# Minibinder variants against a pyridoxamine 5'-phosphate oxidase domain protein

A phenylalanine at the end of a strand marks this site on the target, a pyridoxamine 5'-phosphate oxidase N-terminal domain-containing protein. Around it lie loops and strands mixing polar and hydrophobic residues.

Target sequence: MTQLRPAPPAPRSTTQRREHAQAQLRNRYELWLATGGVAGPHLIPVNYVWDGAQLIMATFEASPTVANLRVNAAARVAVGDHDDVTMIDGTVALVPVGELEPDLAEAFARVSHDPRVMPGLIYLRFRPRRAQVWNGFHEFTNRTVMRDGTWVH

Starting binder: LLNEILKNRGDNMTREEFKILMKIVVKAFKNKSLSKLKKFLFFMMFEGMVTEEEAEAIVEEFEKEKEK

Structure prediction before any mutation:
């Protein structure tokens, strides 16, 4: 059997993958958000702020995203490139403008639009529950770095 | 008000509804770059809040207001 590609490198450890996911969250400003509900599947690129534990995003209250979240708070986000995946499942709380922590609202306005100066917007507070990290197929097994809202060590 | 316009959006926004939306968006970006406005309009299109034609009209109004 002749191999057409070089052998893949050894898989990263759970610790390395956890630290990679946390670094990706700190160092990026945009992710893909997937929701599902009354509007059917919906997938959008959104800006976010990571506070070390939660993602803060914002969108229109009248959007398909919010329509989905009102009936199904479950959501998935993907951060990173196609090859180097950080994928996080979690739940979203809808936070009216004015009810979000002021420091987070200011941080969001620096990376995106400012919901405080435009009517019709609402914040999304995403709480991670499960996270998976892999770079290529050789890393697909043992990819879980967060389970039940707790980082795996 | 904007929530009501967007909630009642069918296939077509009325001319008066669109003028209201356009005024709100242009005002919100009055001290921001065209690049930031275009990024926000792209986001609006992804969320189904505006069409491409509507986004282009908002850019034109923004540029017109900047020249005053």
């Amino acid at each position: 059997m002749t191999q057409l590609r070089p052998a893949p490198p050894a898989p990263r450890s759970t610790t390395q993958r956890r630290e990679h996911a946390q670094a990706q969250l700190r160092n990026r400003y945009e992710l893909w958000l997937a929701t599902g509900g009354v509007a059917g599947p919906h997938l959008i690129p959104v800006n976010y702020v990571w506070d070390g534990a939660q993602l803060i995003m914002a969108t229109f209250e009248a959007s398909p995203t919010v329509a989905n979240l009102r009936v199904n708070a479950a959501a998935r986000v993907a951060v990173g490139d196609h090859d180097d995946v950080t994928m996080i499942d979690g739940t979203v709380a809808l936070v009216p403008v004015g009810e979000l922590e002021p420091d987070l609202a200011e941080a969001f306005a620096r990376v995106s639009h400012d919901p405080r100066v435009m009517p019709g917007l609402i914040y999304l507070r995403f709480r991670p529950r499960r996270a998976q990290v892999w770079n290529g197929f050789h890393e697909f097994t043992n990819r879980t770095v967060m389970r039940d809202g707790t980082w795996v060590h | 008000l904007l929530n009501e316009i967007l909630k009642n959006r069918g296939d077509n926004m009325t001319r008066e509804e669109f003028k209201i939306l356009m005024k709100i968006v242009v005002k919100a970006f009055k001290n921001k770059s065209l690049s930031k406005l275009k990024k926000f309009l792209f986001f609006m299109m992804f969320e189904g809040m505006v069409t491409e034609e509507e986004a282009e009209a908002i850019v034109e109004e923004f540029e017109k207001e900047k020249e005053k």

The 68-residue helical binder surrounds this residue, target Phe60, with Leu6, Phe40, Phe43, Met44 and Met49. Every edit is to the binder, and each variant is compared with the parent, the best design so far. All structures are computed, and each effect reflects a model's assessment of the interface, not a measurement.

## 1. Ala28Gly, Phe43Val

This pair is expected to enhance affinity. In helix 3, Phe43 packs against target Val46, Thr59, Phe60 and His113, whereas valine only grazes the surface. Position 28 in helix 2 makes little contact either way. Binder Lys36 and Lys39 gain contacts, so removing bulk may let the binder settle closer. The variant becomes the parent.

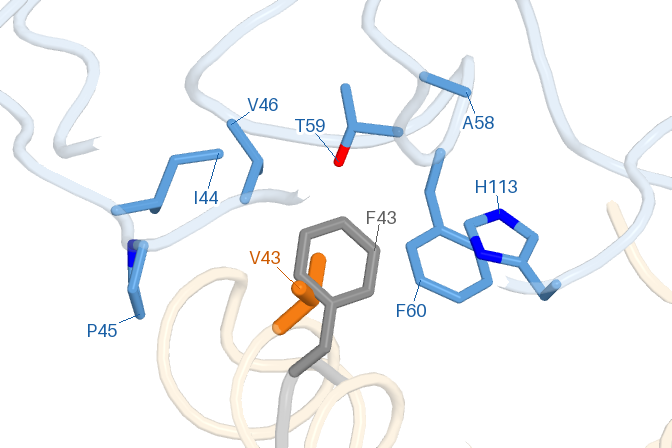
Phe43Val near target Val46, Thr59, Phe60 and His113, with the old side chain gray, the new one orange and target residues blue. Only one of the repeated predictions is pictured each time, with dashes for its possible hydrogen bonds; some don't hold up in repeat predictions, and the text doesn't count them.

## 2. Leu6Ser, Met49Trp

Together these edits are predicted to be harmful. Serine at position 6 in helix 1 gives up leucine's packing on target Phe60. In the loop after helix 3, Trp49 keeps Phe60 and bonds to the target Ala62 backbone, but leaves Ser63. Lost hydrophobic cover may outweigh the new hydrogen bond. The parent stays.

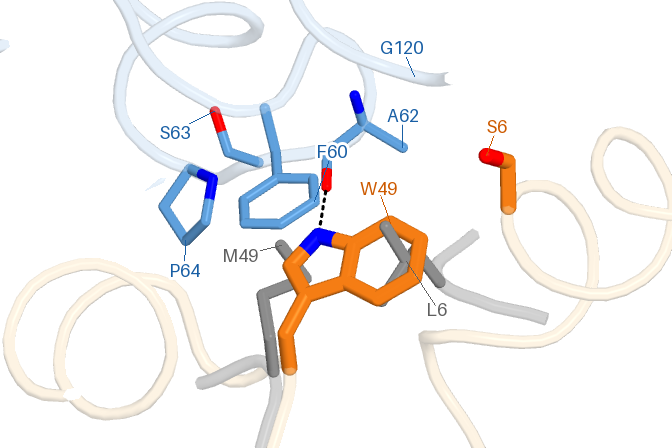
Met49Trp and Leu6Ser beside target Phe60, Ala62 and Ser63.

## 3. Leu2Lys, Phe46Trp, Glu47Thr

This combination is expected to reduce affinity sharply, and the model finds no reliable binding arrangement. In the parent, Leu2 of helix 1 rests on target Pro119, and Phe46 of helix 3 on target Trp32, Ile44 and Pro45. Binder Glu47 hydrogen-bonds to target His42, Thr59, Ser63 and Thr65, a network that short, uncharged threonine probably cannot span. The edits are dropped.

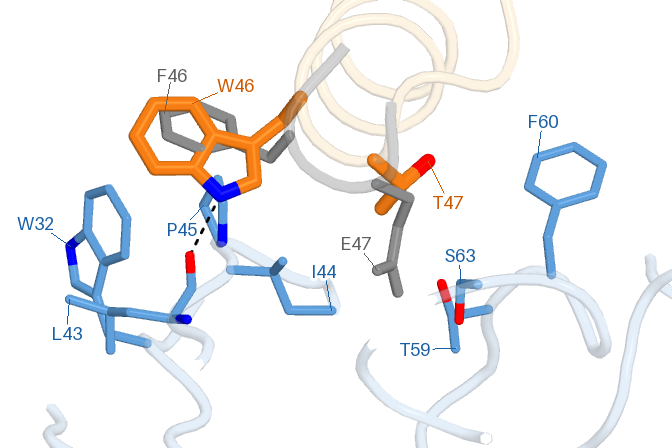
Glu47Thr and Phe46Trp with target Trp32, Ile44, Pro45, Thr59 and Ser63.

## 4. Asn3Arg, Phe46Met, Glu47Leu

The variant is predicted to be very harmful, with no dependable docking. Asn3 in helix 1 bonds to the target Gly120 backbone in the parent. Methionine replaces the flat ring at binder position 46 with a flexible chain, and leucine cannot form Glu47's hydrogen bonds. Any of these changes could contribute, and none is kept.

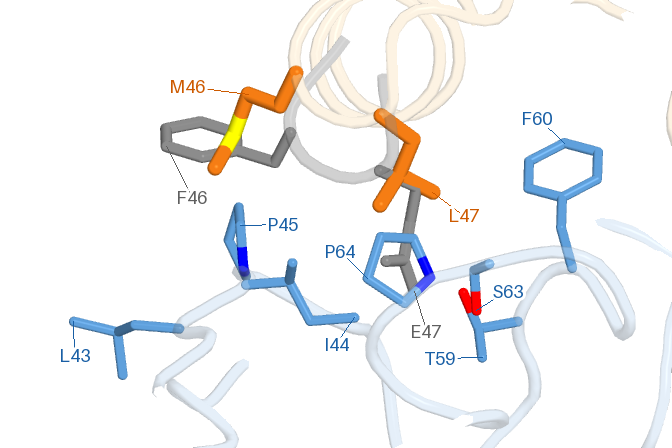
Glu47Leu and Phe46Met near target Ile44, Pro45, Thr59 and Ser63.

## 5. Leu6Asn, Val25Gly

These edits are expected to reduce affinity greatly. Asn6 lies against target Ala62 instead of Phe60, so a polar replacement again loses the aromatic partner. Gly25 loses valine's faint contact with target Met118 and, being flexible, may destabilize helix 2. Binder Asn3 and Lys36 also lose contacts. The parent is unchanged.

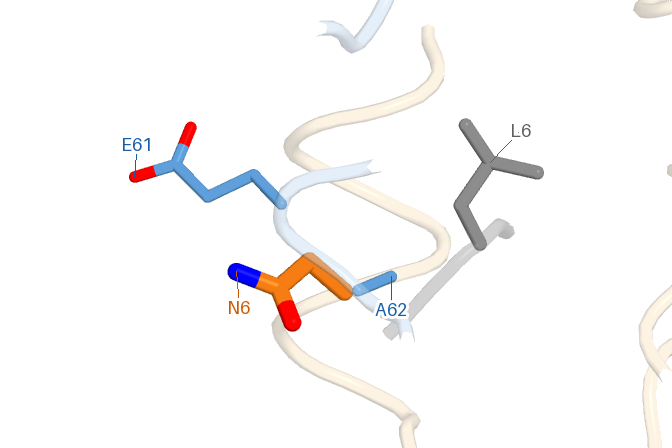
Leu6Asn near target Glu61 and Ala62, with the old binder laid onto the new pose.

## 6. Lys7Arg, Lys32Tyr, Val43Asn, Met49His

This set is predicted to be helpful. In the loop before helix 3, Lys32 bonds to the backbone of target Ala109 and Ser112 and packs on His113. Tyrosine bonds to the Ala109 and Asp114 backbone and lies along Ser112, His113 and Asp114.

Binder Asn43 adds a hydrogen bond to the target Pro45 backbone, Arg7 in helix 1 firms up a light contact with target Ala62, and His49 keeps methionine's packing on target Phe60 and Ser63. Broader packing and new polar pairing may both help, though no edit is isolated. All are carried forward.

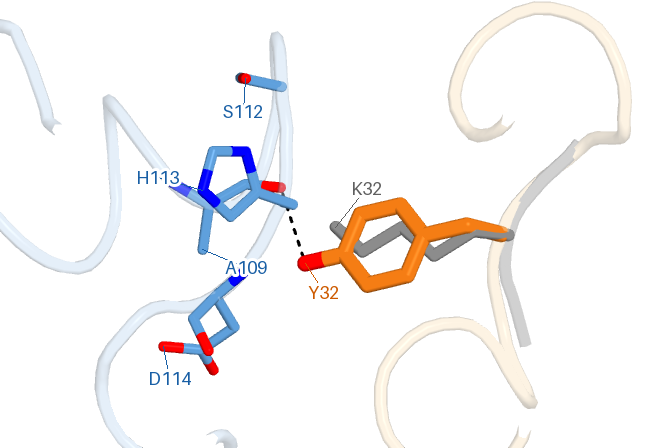
Lys32Tyr against target Ala109, Ser112, His113 and Asp114.

## 7. Leu6Tyr, Ile24Leu, Phe46Thr, Glu47Tyr

A large reduction in affinity is expected, and the binder has no convincing placement. The edits alter Leu6 on target Phe60, Ile24 of helix 2 on target Pro119, and both adjacent anchors in helix 3. Thr46 offers less hydrophobic surface, while Tyr47 puts a bulky ring in the carboxylate's polar site. The parent stands.

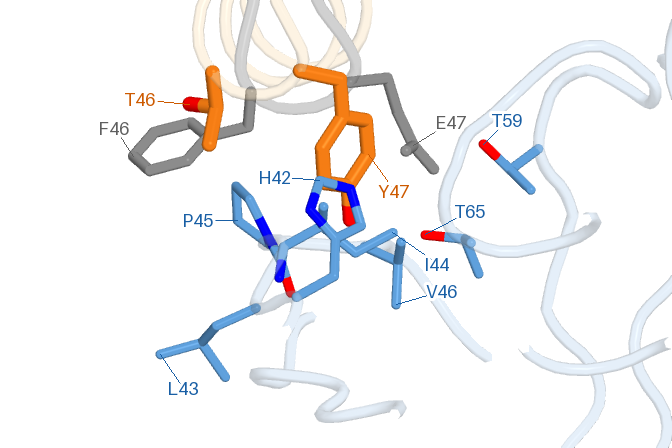
Glu47Tyr and Phe46Thr near target His42, Ile44, Pro45, Thr59 and Thr65, with the variant laid onto the earlier design's pose.

## 8. Leu2Ile, Met22Lys, Phe29Leu

The combination is expected to enhance affinity. In helix 2, Phe29 packs on target His113 and Met118, while leucine covers Val117 and Met118. Binder Tyr32 now reaches target Val117, and Lys36 bonds to the target Ala109 and Ser112 backbone, so the smaller side chain may let its neighbors fit better. Ile2 loosens leucine's contacts with target Phe60 and Pro119, and position 22 stays off the interface. This becomes the parent.

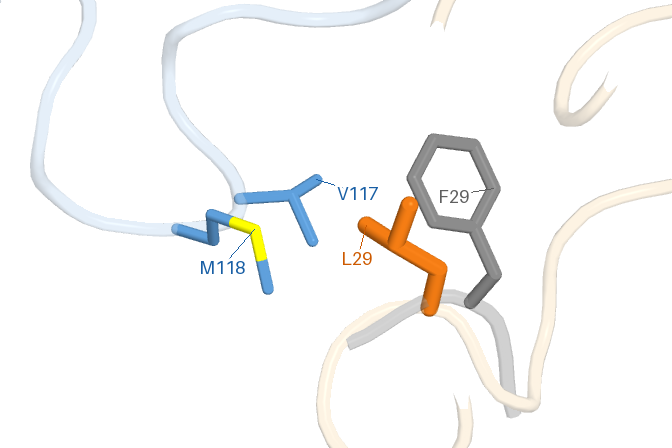
Phe29Leu at target Val117 and Met118, with the old binder laid onto the new pose.

## 9. Ser33Pro, Lys36Asn, Glu54Arg

These changes are predicted to be harmful. Asn36 in helix 3 keeps the backbone bonds to target Ala109 and Ser112 but lacks lysine's packing on His113, which binder Tyr32 also loses. Loop position 33 and position 54 in helix 4 have no lasting target contact before or after, though proline could reshape the loop. The variant is set aside.

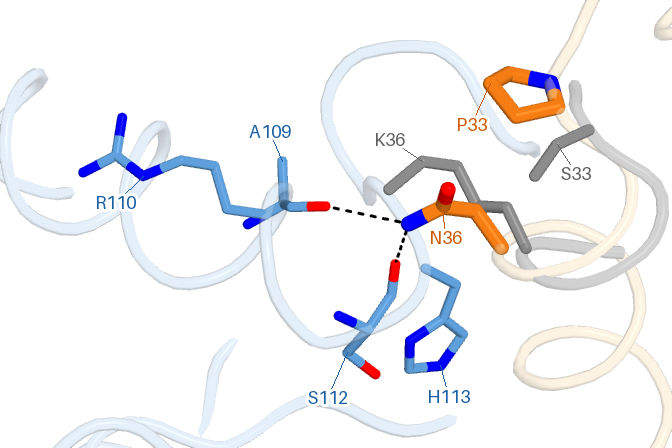
Lys36Asn and Ser33Pro near target Ala109, Ser112 and His113.

## 10. Gly28Leu, Leu29Phe, Met44Tyr, Phe46Gln

The set is predicted to be severely harmful and yields no trustworthy complex. It adds bulk at binder positions 28 and 29, which face target Val117 and Met118, and at Met44, which packs on target Phe60 from helix 3. Gln46 brings a polar amide to the hydrophobic target Ile44 and Pro45. Crowding and lost packing are both plausible causes. The parent remains.

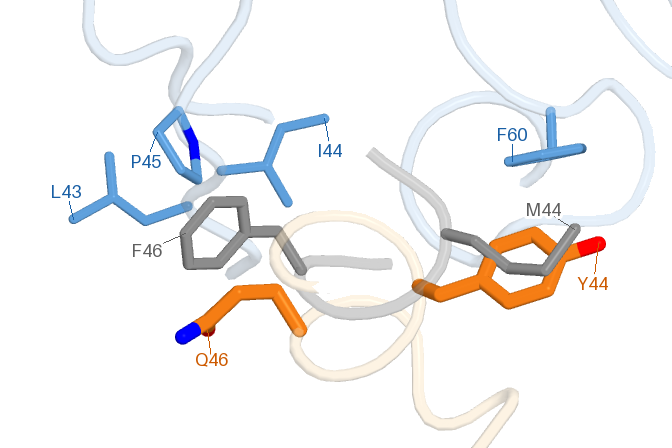
Phe46Gln and Met44Tyr near target Ile44, Pro45 and Phe60.

## 11. Leu29Tyr, Tyr32His

This pair is expected to reduce affinity markedly. Tyr29 gains a hydrogen bond and packing with target His113 and keeps Met118, but leaves Val117. His32 only brushes target Ala109 and Ser112, giving up tyrosine's hold on His113, Asp114 and Val117. The new bond apparently cannot offset the loosened loop. Neither edit is kept.

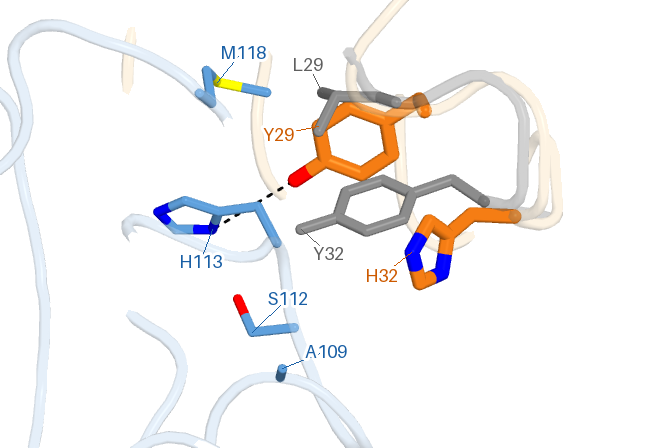
Leu29Tyr and Tyr32His near target Ala109, Ser112, His113 and Met118, with the old binder laid onto the new pose.

## 12. Asn3Gln, Phe46Leu, Glu47Ser

Affinity is expected to drop steeply, and no clear binding mode emerges. Gln3 lengthens the side chain that now bonds to target Glu61. Leu46 stays hydrophobic, but Ser47 is probably too short to bridge target His42, Thr59 and Thr65 as glutamate does. The parent is retained.

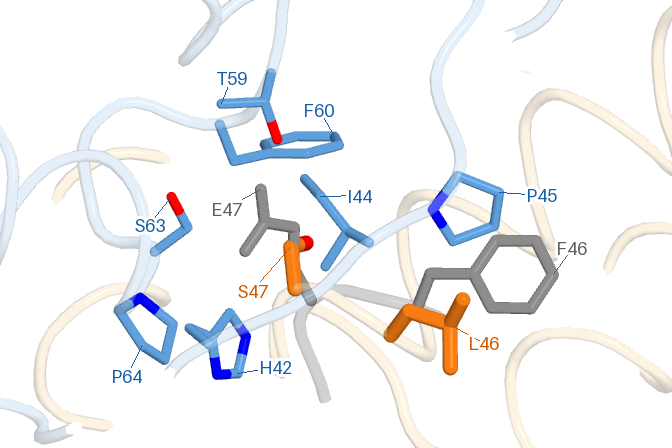
Glu47Ser and Phe46Leu among target His42, Ile44, Pro45 and Thr59.

## 13. Met44Asp, Phe46Arg

These edits are predicted to be highly harmful, leaving the binder's position unresolved. Both put charges where the parent has hydrophobic packing, on target Phe60 and on target Ile44 and Pro45, respectively. Burying charge there is likely costly, and leaving binder Glu47 intact is not enough to compensate. The variant is discarded.

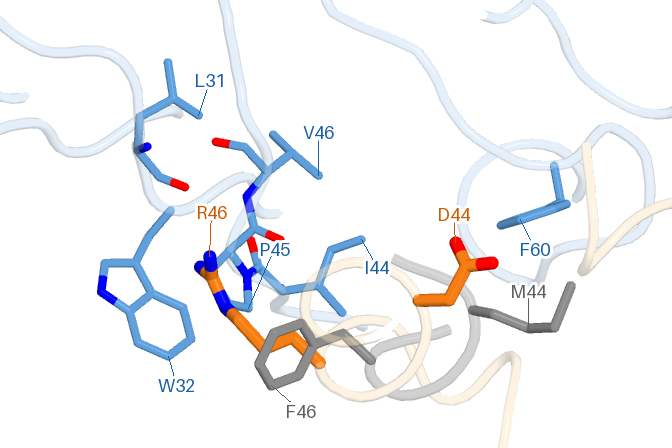
Phe46Arg and Met44Asp near target Ile44, Pro45 and Phe60, with the variant laid onto the earlier design's pose.

## 14. Asp11Glu, Lys36Asn

The pair is expected to reduce affinity. Loop position 11 stays clear of the target. Asn36 keeps the backbone bond to target Ser112 but loses Ala109 and His113. As in variant 9, binder Asn3, Leu29 and Tyr32 also lose contacts. The repetition suggests that lysine's long chain helps seat this region. The parent stays.

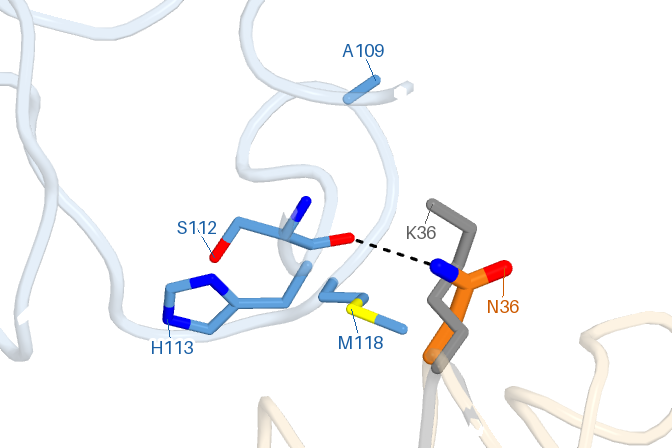
Lys36Asn beside target Ala109, Ser112 and His113.

## 15. Arg7Ser, Gly28Leu, Lys36Leu, Asn43Glu

This combination is predicted to be strongly harmful. In the current parent, Asn43 bonds to target Thr59 and His113 and packs on Thr59 and Phe60, whereas glutamate makes only glancing contacts. Leu36, with no polar tip, loses its grip on the target. Leu28 gains packing on target Met118 and Pro119, but perhaps displaces binder Leu29, which loses its own. Position 7 grazes target Ala62 either way. Nothing is carried forward.

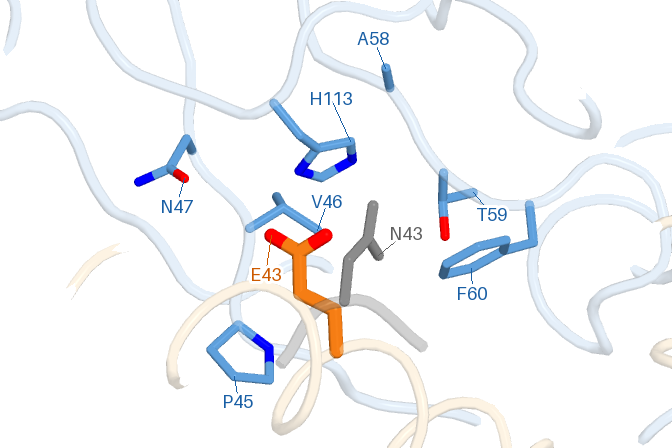
Asn43Glu among target Asn47, Ala58, Thr59, Phe60 and His113.

## 16. Leu29Phe, His49Asp, Glu67Ala

These edits are expected to reduce affinity. Phe29 trades target Val117 for His113, and binder Tyr32 loses Val117 too. Asp49 only skims target Phe60, where histidine packs on Phe60, Ala62 and Ser63; a short, charged side chain probably covers this patch poorly. Position 67 in helix 4 is off the interface. The parent is kept.

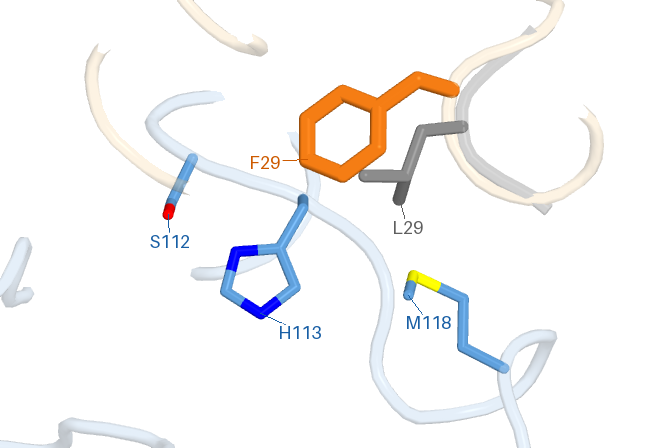
Leu29Phe near target Ser112, His113 and Met118, with the old binder laid onto the new pose.

## 17. Arg7Ile, Ile24Ser, Phe46Leu

The variant is predicted to be very harmful. Yet Leu46 still packs on target Ile44 and Pro45, and positions 7 and 24 keep their faint contacts with target Ala62 and Met118, respectively. Binder Asn43 loses packing on target Thr59, but the contacts do not explain so large an effect. The edits are not adopted.

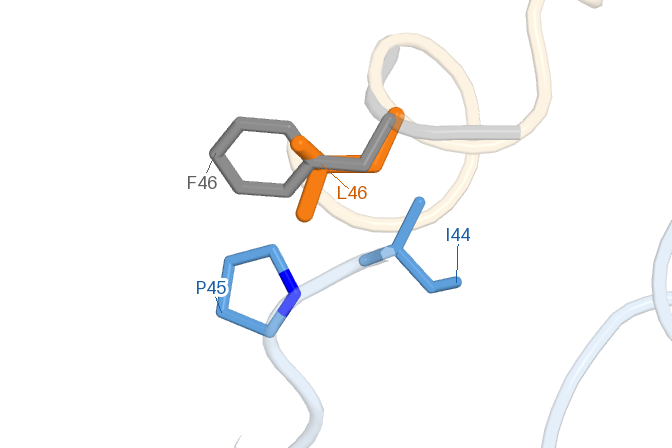
Phe46Leu against target Ile44 and Pro45.

## The best design

Variant 8 is the best overall, with a confidently modelled interface and predicted binding far better than the start. It carries Leu2Ile, Lys7Arg, Met22Lys, Ala28Gly, Phe29Leu, Lys32Tyr, Phe43Asn and Met49His.

Final binder: LINEILRNRGDNMTREEFKILKKIVVKGLKNYSLSKLKKFLFNMMFEGHVTEEEAEAIVEEFEKEKEK

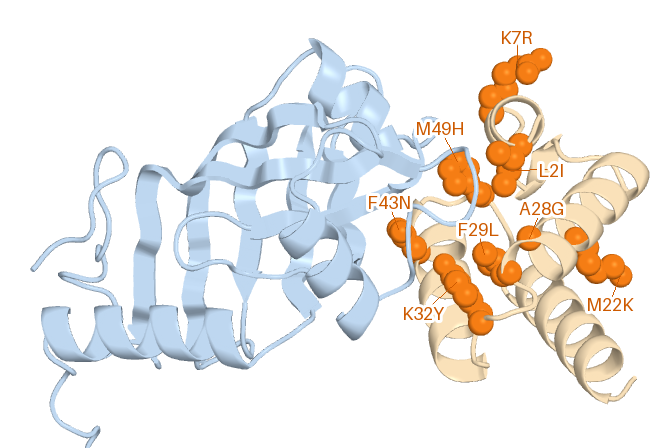
The final complex, with the target pale blue, the binder pale orange and side chains that differ from the start as orange spheres.

## What the target wants

Because edits come in groups, preferences at single positions are inferences. The predictions favor keeping binder Phe46 on target Ile44 and Pro45, beside Glu47, whose carboxylate reaches target His42, Thr59 and Thr65. Every variant replacing Phe46 fares far worse, and those also replacing Glu47 all lack a reliable complex.

Around target Phe60, the predictions favor hydrophobic cover from binder Leu6, Phe40 and Met44, with His49 at the rim. Binder position 43 suits a compact, neutral amide that can bond to target Thr59 and His113. Along the target stretch from Ala109 to Met118, they favor binder Leu29 for aliphatic packing, Tyr32 for a broad ring with hydrogen bonding, and Lys36 and Lys39 for their reach to the backbone.

The changes to avoid are charges at binder positions 44 and 46, acidic residues at 43 and 49, small polar residues at 6, added bulk at 28 and 29, and a shorter side chain at 36.